# Reshaping a nanobody against a LysR-type protein

Our target is an HTH lysR-type domain-containing protein from Eubacteriales.

Target sequence: MTIQQIQYFLMAAEKMSFTETAKVMYVSQPAVSRQISLLEEEIGLELFRRNKSTLQLTGAGERLVAFFSKTFQEYREIRNELKTDAHKLSGVVTLGSTAVG

Starting nanobody, numbered sequentially: QVQLQESGGGLVQAGGSLRLSCAASGTSFSGDAMGWYRQAPGKQREWVAGITSVGVPFYADFVKGRFTISRDNAKNTVFLQMNSLKPEDTAVYYCNRISFNPYEDDAPWGKGTQVTVSS

Co-folded model of the target and the binder:
């Protein structure tokens, strides 16, 4: 499972279209379709139903959209906290005429 | 530059309902997925619900059918209907654009709207 596969999955859920996902991600539609299929195979569940001209999320797909959206948000929150703490520590080290390491 | 204004919060008894609104100005969110988030004191902000640009809703597990997200793209507005409220739903509620790129920074957050659920 890769972050790129998750991004393709989330974008496809947003656009409800592999073609539009491919455009936004600057890749071919077959590449999007293949990576999402590999993600489904690894998970062991279909995340999309692929009707003739329509794309729909399955129940598993809906739950994983929610999960990955939450996870990406939590990552950004933690990253921002760590950057703030690193700036405070770096600021303390570089204060005055003497830096401490 | 986007400005977000959340409204509709307040004090409600357990089992009650509230309808939150999120108005965006400065730019349209009609092409973006939009979400509701909440933050209780001493906790990290957590995702509650989202809605795609084409109107497909999705929810965190703790919602369990109690909340309904919707959008009105003509008014550049997103809503959260909250039913069967519980004391653990007490938090400041925020709306924002959902980013599906974990390396992208969040769009600026609004002030949020306080929801307080008494037992």
């Amino acid at each position: 499972m890769t972050i790129q596969q998750i991004q393709y999955f989330l974008m496809a859920a947003e656009k409800m279209s592999f073609t539009e996902t491919a455009k936004v991600m600057y890749v071919s539609q077959p590449a999007v379709s293949r990576q999402i299929s590999l993600l489904e195979e690894e998970i062991g569940l279909e995340l999309f139903r692929r009707n003739k001209s329509t794309l729909q999320l399955t129940g598993a797909g809906e739950r994983l959209v929610a999960f990955f959206s939450k996870t990406f948000q939590e990552y950004r929150e933690i990253r921002n906290e760590l950057k703030t703490d690193a700036h405070k520590l770096s600021g303390v080290v570089t204060l005055g005429s003497t830096a401490v390491g | 530059q986007v400005q977000l204004q959340e409204s509709g919060g307040g004090l409600v008894q357990a089992g009650g309902s509230l309808r939150l609104s999120c108005a965006a100005s400065g730019t349209s969110f009609s092409g973006d997925a939009m979400g509701w988030y909440r933050q209780a004191p001493g906790k990290q902000r957590e995702w509650v619900a989202g809605i795609t640009s084409v109107g497909v809703p999705f929810y965190a597990d703790f919602v369990k059918g109690r909340f309904t997200i919707s959008r009105d793209n003509a008014k550049n507005t997103v809503f959260l209907q909250m039913n069967s409220l519980k004391p653990e739903d007490t938090a400041v509620y925020y709306c924002n654009r959902i980013s599906f790129n974990p390396y992208e920074d969040d769009a600026p957050w609004g002030k949020g709207t306080q929801v307080t659920v008494s037992s």

Every structure and outcome you meet here is computed, and none is measured.

## Round 1

We begin with D32Y, F58L, P102I and D106Q. On the target, binder D32 grazes E14, F58 covers V65 and A66, P102 meets I3, Q7, F72 and R79, and D106 bonds to Q73 and R76.

For these mutations, the model expects binding to fall. It cannot place the variant reliably, so contacts offer no explanation. The starting design remains our parent.

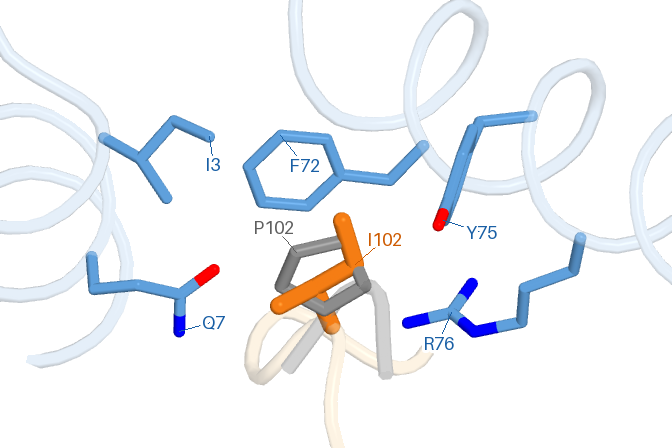
P102I beside target I3, Q7, F72, Y75 and R76, with the old side chain gray, the new one orange and target residues blue. Only one of the repeated predictions is pictured each time, with dashes for its possible hydrogen bonds; the text counts only contacts that most of the models share.

## Round 2

Next come T52F, Y103F, D106P and A107G. T52 touches target E14, Y103 meets target I3 and R79, and D106 pairs with target R76 but sits near the like-charged E77. A107 has no steady partner.

For this binder, the combination helps predicted binding. F52 spreads over target A13, E14 and V65, F103 shifts to target Y75, and P106 gives up the salt bridge. Broader packing or less repulsion may contribute, but we cannot separate them. All four enter the new parent.

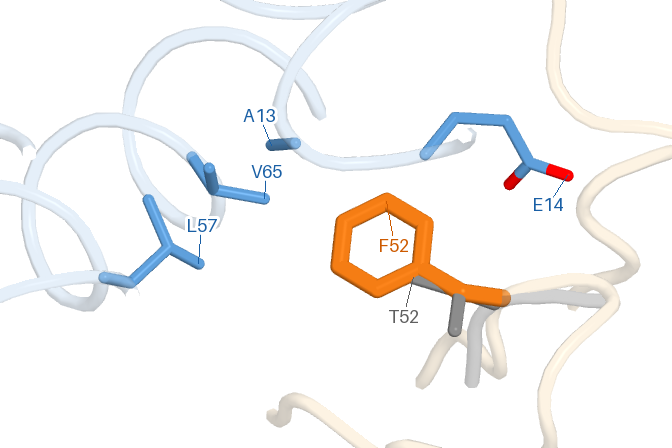
T52F beside target A13, E14, L57 and V65.

## Round 3

Now take S99Y and P106D. S99 makes a backbone hydrogen bond with target R76, which P106 only brushes.

The pair is binding-neutral in the prediction. Y99 keeps that bond, which presumably needs no particular side chain, and D106 regains its salt bridge. Binder S53 loses a hydrogen bond to target E14, perhaps offsetting this. We keep the parent.

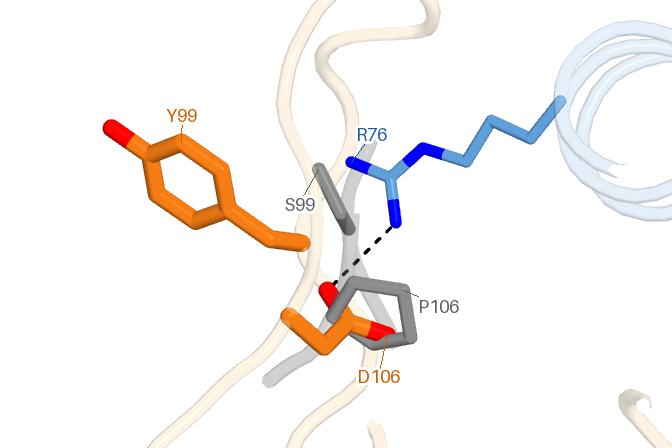
S99Y and P106D beside target R76.

## Round 4

I98L changes a CDR3 residue that lightly touches target S69.

The model expects binding to hold. Leucine grazes target Q73 instead, so these similarly sized hydrophobic side chains seem interchangeable here. I98 stays.

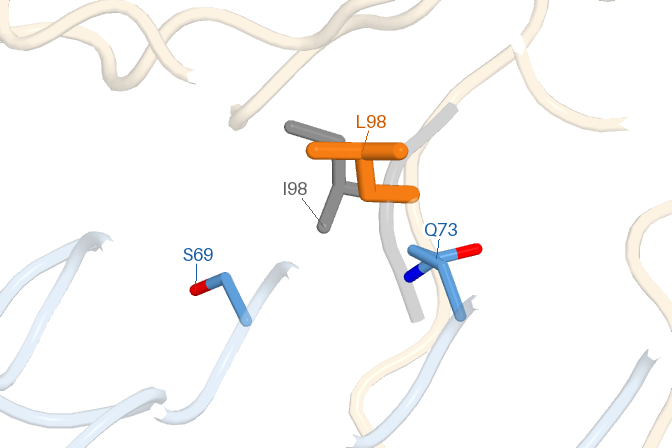
I98L beside target S69 and Q73.

## Round 5

Consider D32G with S99F. D32, in CDR1, skims target E14, while S99 has its backbone bond to target R76.

For this binder, the pair is predicted to be neutral. G32 gains a backbone bond to target E14, and F99 loses the one to R76, possibly an even trade. Neither is kept.

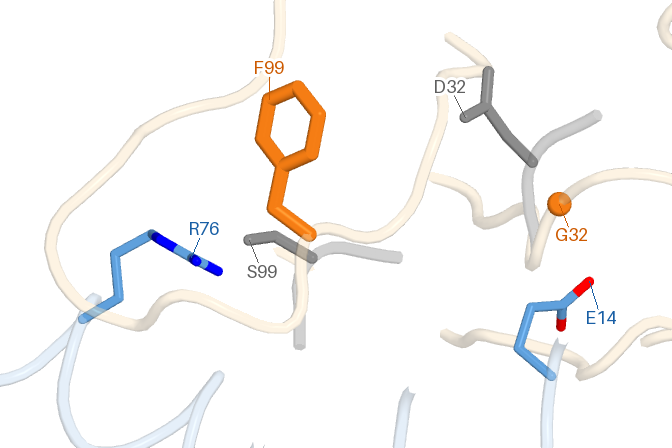
S99F and D32G beside target E14 and R76.

## Round 6

Here we have F58L, Y59M, S99N and F103L. In that order, the old residues rest on target V65, graze A66, bond to R76 and lean on Y75.

The set is a predicted loss for binding. L58 moves to target A66, M59 brushes target K70, N99 keeps its bond, and L103 touches target Y75 and R79. Removing two aromatic rings from the interface may weaken packing, though no mutation is isolated. The parent stands.

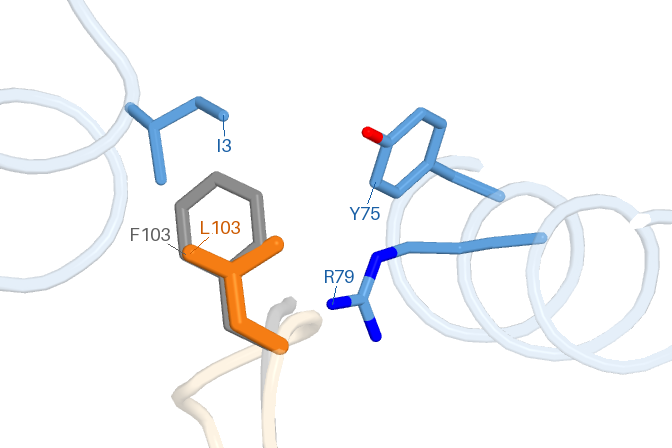
F103L beside target I3, Y75 and R79.

## Round 7

What about A33K and P102M? A33 barely reaches target E14, and P102 sits against target I3 and F72.

Here the model expects little change in binding. K33 makes a backbone bond to target E14, and M102 adds target Y75 and backbone bonds to Q7, R76 and R79. Losses elsewhere, including binder F100 leaving target L10, may cancel these gains. We adopt neither.

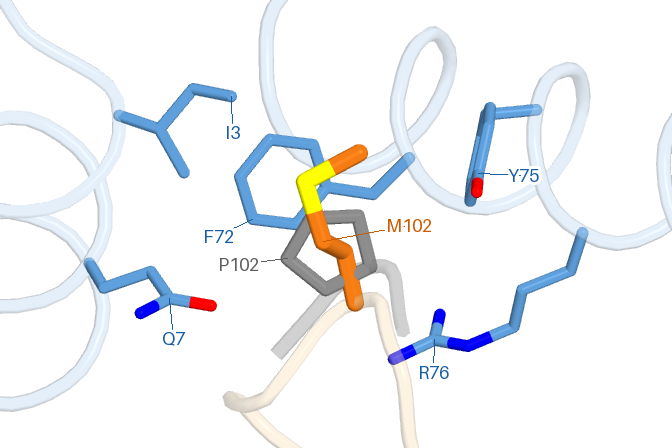
P102M beside target I3, Q7, F72, Y75 and R76.

## Round 8

D105G acts on a CDR3 aspartate that forms a salt bridge with target R79.

For this binder, the mutation hinders predicted binding. Glycine merely grazes target R76. The missing charge pair is the likely cost, although a looser loop could also matter. D105 stays.

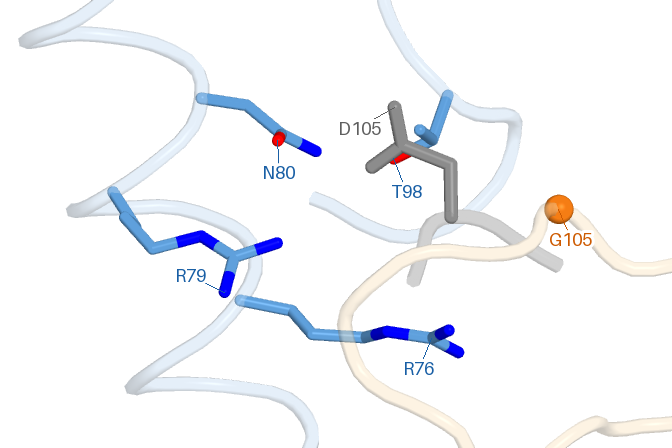
D105G beside target R76, R79, N80 and T98.

## Round 9

We turn to V54F and F103Y. V54, in CDR2, just reaches target E14 and M16, while F103 lies on target Y75.

The pair is a computed gain for binding. F54 settles against target A13, M16 and L57. Y103 spans target I3, Y75 and R79, with a backbone bond to the last. Fuller packing at either site could explain it, and both mutations go forward.

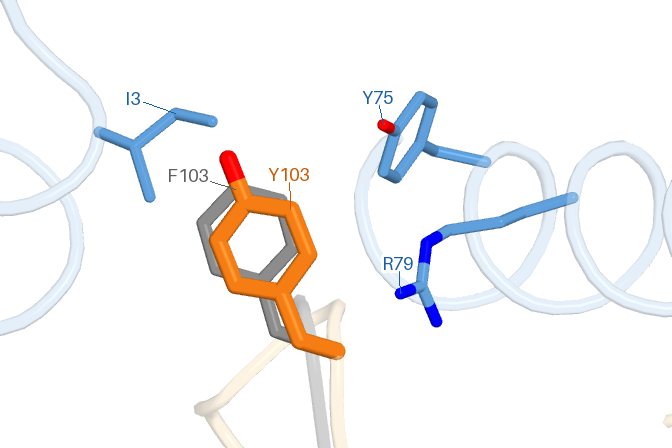
F103Y beside target I3, Y75 and R79.

## Round 10

Now F58L comes with S99Y. In this parent, F58 covers target A66, S69 and K70, and S99 makes backbone bonds with target Q73 and R76.

The model expects binding to fall sharply. L58 retains only target A66, and Y99 only target R76. Since S99Y is tolerated in round 3, the lost ring is the likelier cause, though that background differs. We discard both.

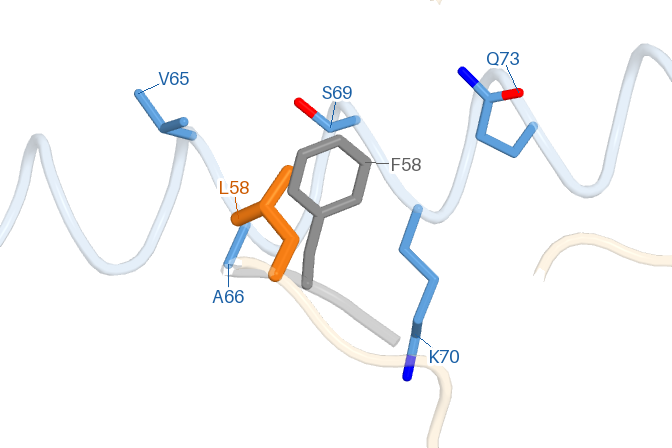
F58L beside target V65, A66, S69, K70 and Q73.

## Round 11

F52T restores the original threonine where phenylalanine touches target E14, V65 and S69.

For this binder, the reversal is modelled as neutral. T52 only skims target E14 and V65, while binder F100 picks up target S69. So the ring appears dispensable here, despite arriving in a favorable set. The parent keeps F52.

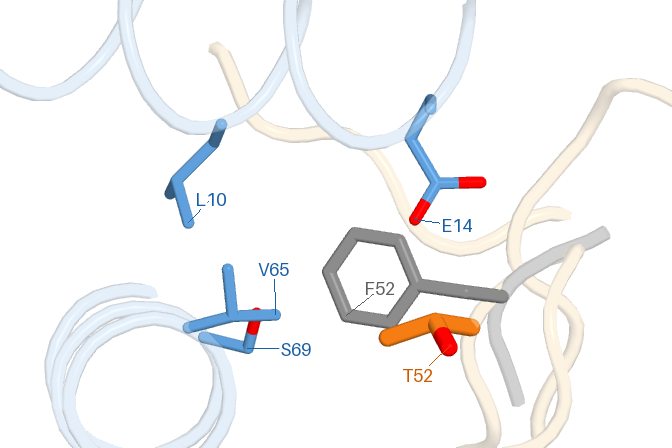
F52T beside target L10, E14, V65 and S69.

## Round 12

Next are F54D and F100Y. F54 contacts target A13, M16 and L57. F100 lies against target L10, M11 and E14, with a backbone bond to Q7.

The pair is a large predicted loss, and no dependable complex emerges. Aspartate might repel target E14, or tyrosine's hydroxyl might suit the largely hydrophobic patch poorly, but we cannot tell. The parent is unchanged.

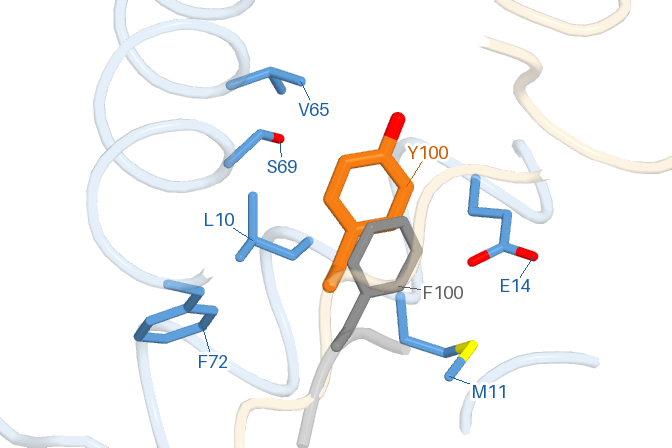
F100Y beside target L10, M11, E14, V65, S69 and F72.

## Round 13

N101D alters a CDR3 residue with a backbone hydrogen bond to target R76.

For N101D, the model expects binding to hold. The bond persists and no salt bridge appears, suggesting that a nearby opposite charge is not enough by itself. N101 stays.

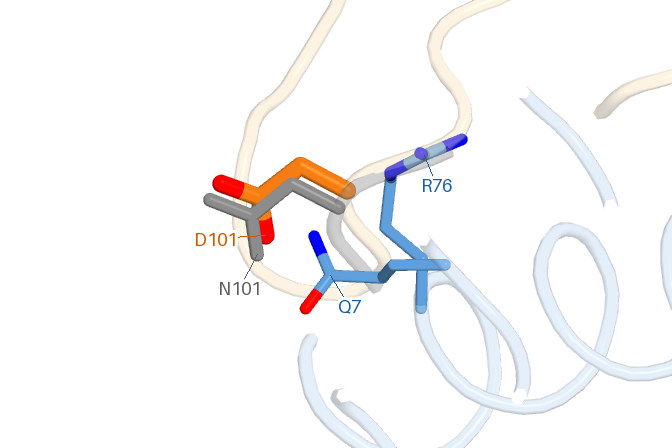
N101D beside target Q7 and R76.

## Round 14

With I98G, we revisit an isoleucine that now rests against target Q73.

For this binder, glycine is predicted to hinder binding. It has no steady contact, and neighboring S99 loses its backbone bond to target Q73. Given that leucine is tolerated, hydrophobic bulk here probably supports the loop. We retain I98.

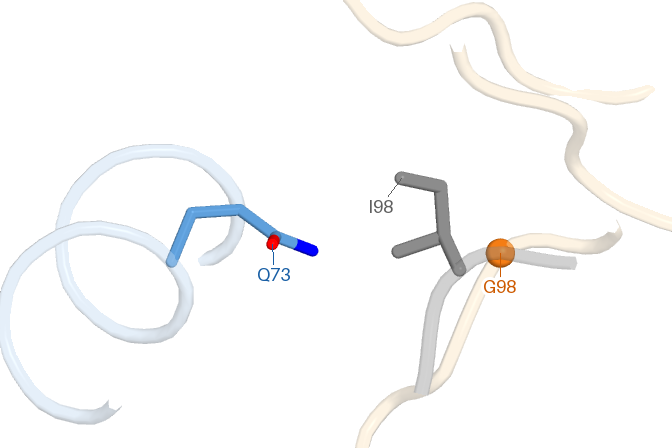
I98G beside target Q73.

## Round 15

Take F54M with D105E. F54 lies on target A13, M16 and L57, and D105 currently hydrogen-bonds to target N80.

The pair is binding-neutral by computation. M54 keeps only target A13, while the longer E105 reaches target R76, salt-bridges R79 and still bonds to N80. One site may compensate for the other. The parent carries on.

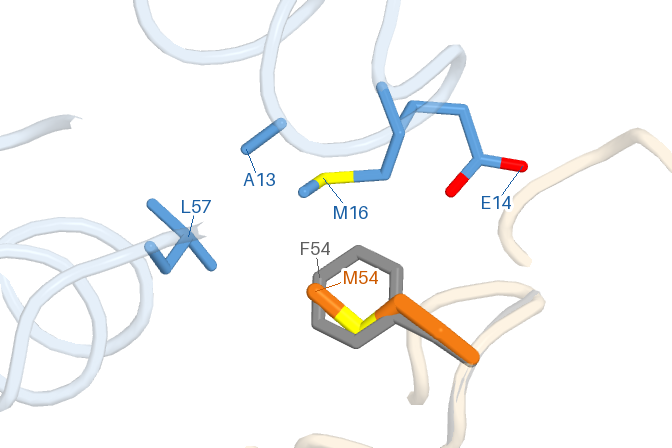
F54M beside target A13, E14, M16 and L57.

## Round 16

Now consider F58M and P102K. F58 covers target A66, S69 and K70, and P102 nestles among target I3, Q7, F72 and Y75.

The model expects a steep drop in binding and finds no reliable placement. Lysine may bring charge into a hydrophobic patch that accepts proline or methionine, and losing the ring at 58 may also hurt. Neither goes forward.

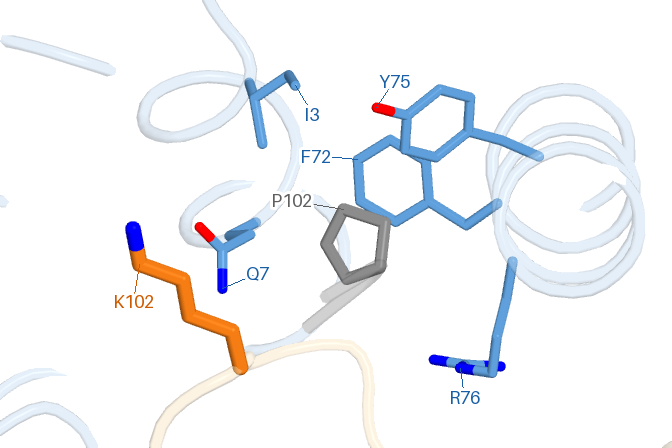
P102K, laid onto the earlier design's pose, beside target I3, Q7, F72, Y75 and R76.

## Round 17

Here are F52M and N101Y. F52 touches target E14, V65 and S69, and N101 has its backbone bond to target R76.

For this binder, the pair hinders modelled binding. M52 loses target S69, and Y101 keeps its bond while reaching target M25. Binder S99 and P102 lose target R76 and I3, respectively. Because position 52 tolerates threonine, we might suspect that bulky tyrosine disturbs CDR3. The parent stays.

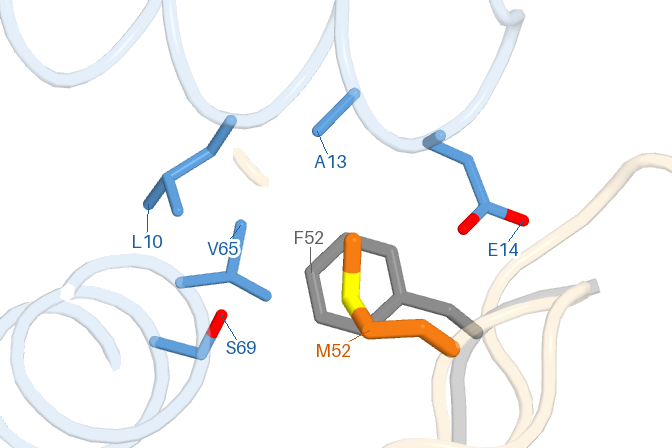
F52M beside target L10, A13, E14, V65 and S69.

## Round 18

F54R puts arginine where the ring meets target A13, M16 and L57.

This is a large predicted gain for binding. R54 still lies against target M16 and now hydrogen-bonds to the backbone of A13 and E14. These sit at a helix end, where exposed carbonyls probably welcome a positive hydrogen-bond donor. Valine, phenylalanine, methionine and aspartate offer no such side chain. This becomes our parent.

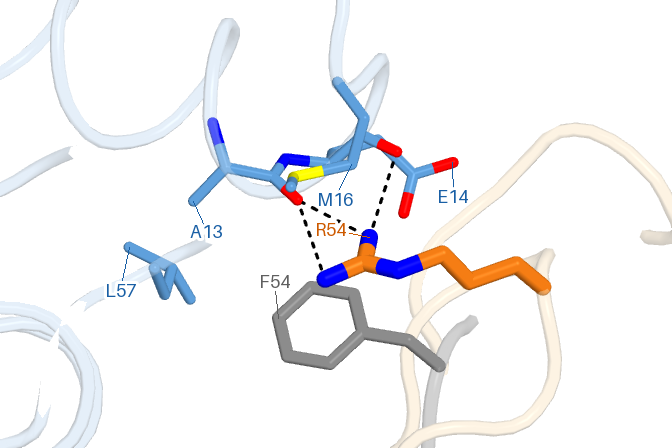
F54R beside target A13, E14, M16 and L57.

## Round 19

We come to R54V and E104G. R54 engages target A13, E14 and M16, and E104 makes a backbone bond with target R76.

The model expects binding to fall substantially. V54 keeps only target M16, whereas G104 preserves its bond. That points toward arginine's lost hydrogen bonds, although glycine's flexibility could contribute. We keep the parent.

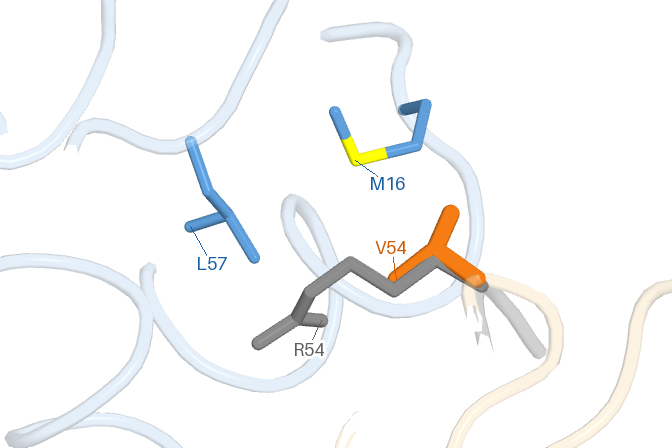
R54V, with the old binder laid onto the new pose, beside target M16 and L57.

## What this target wants

The best design comes from round 18. It carries T52F, V54R, D106P and A107G, and its predicted binding is far better than the starting nanobody's, with a confidently modelled interface.

Final sequence: QVQLQESGGGLVQAGGSLRLSCAASGTSFSGDAMGWYRQAPGKQREWVAGIFSRGVPFYADFVKGRFTISRDNAKNTVFLQMNSLKPEDTAVYYCNRISFNPYEDPGPWGKGTQVTVSS

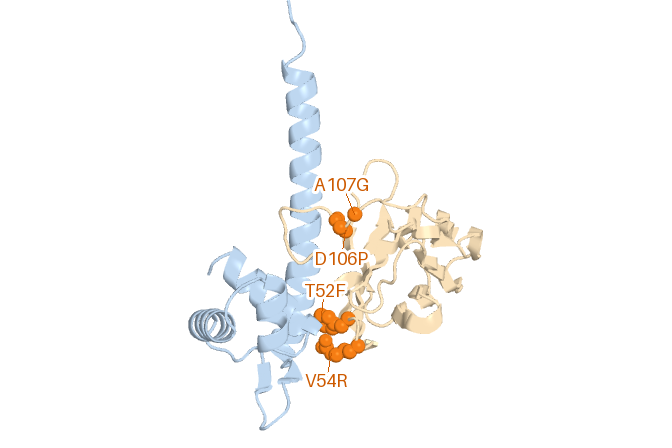
The whole final complex, with the target pale blue, the binder pale orange and side chains that differ from the start as orange spheres.

So what do the predictions favor? Most clearly, they favor arginine at binder position 54, bonding to the target backbone at A13 and E14. Position 52 is more forgiving, while framework Y37, Q44, R45 and W47 line the target's helical face from A66 to E81.

In CDR3, they favor hydrophobic bulk at 98, phenylalanine at 100 against target L10 and M11, and proline or methionine at 102 against target I3 and F72. They also favor an aromatic ring at 103, an acid at 105 near target R79, and preserved backbone bonds to target R76.

They argue against glycine at 98 or 105. With less certainty, because these mutations come in combinations, they also argue against replacing F58, or placing an acid at 54, tyrosine at 100 or 101, or lysine at 102.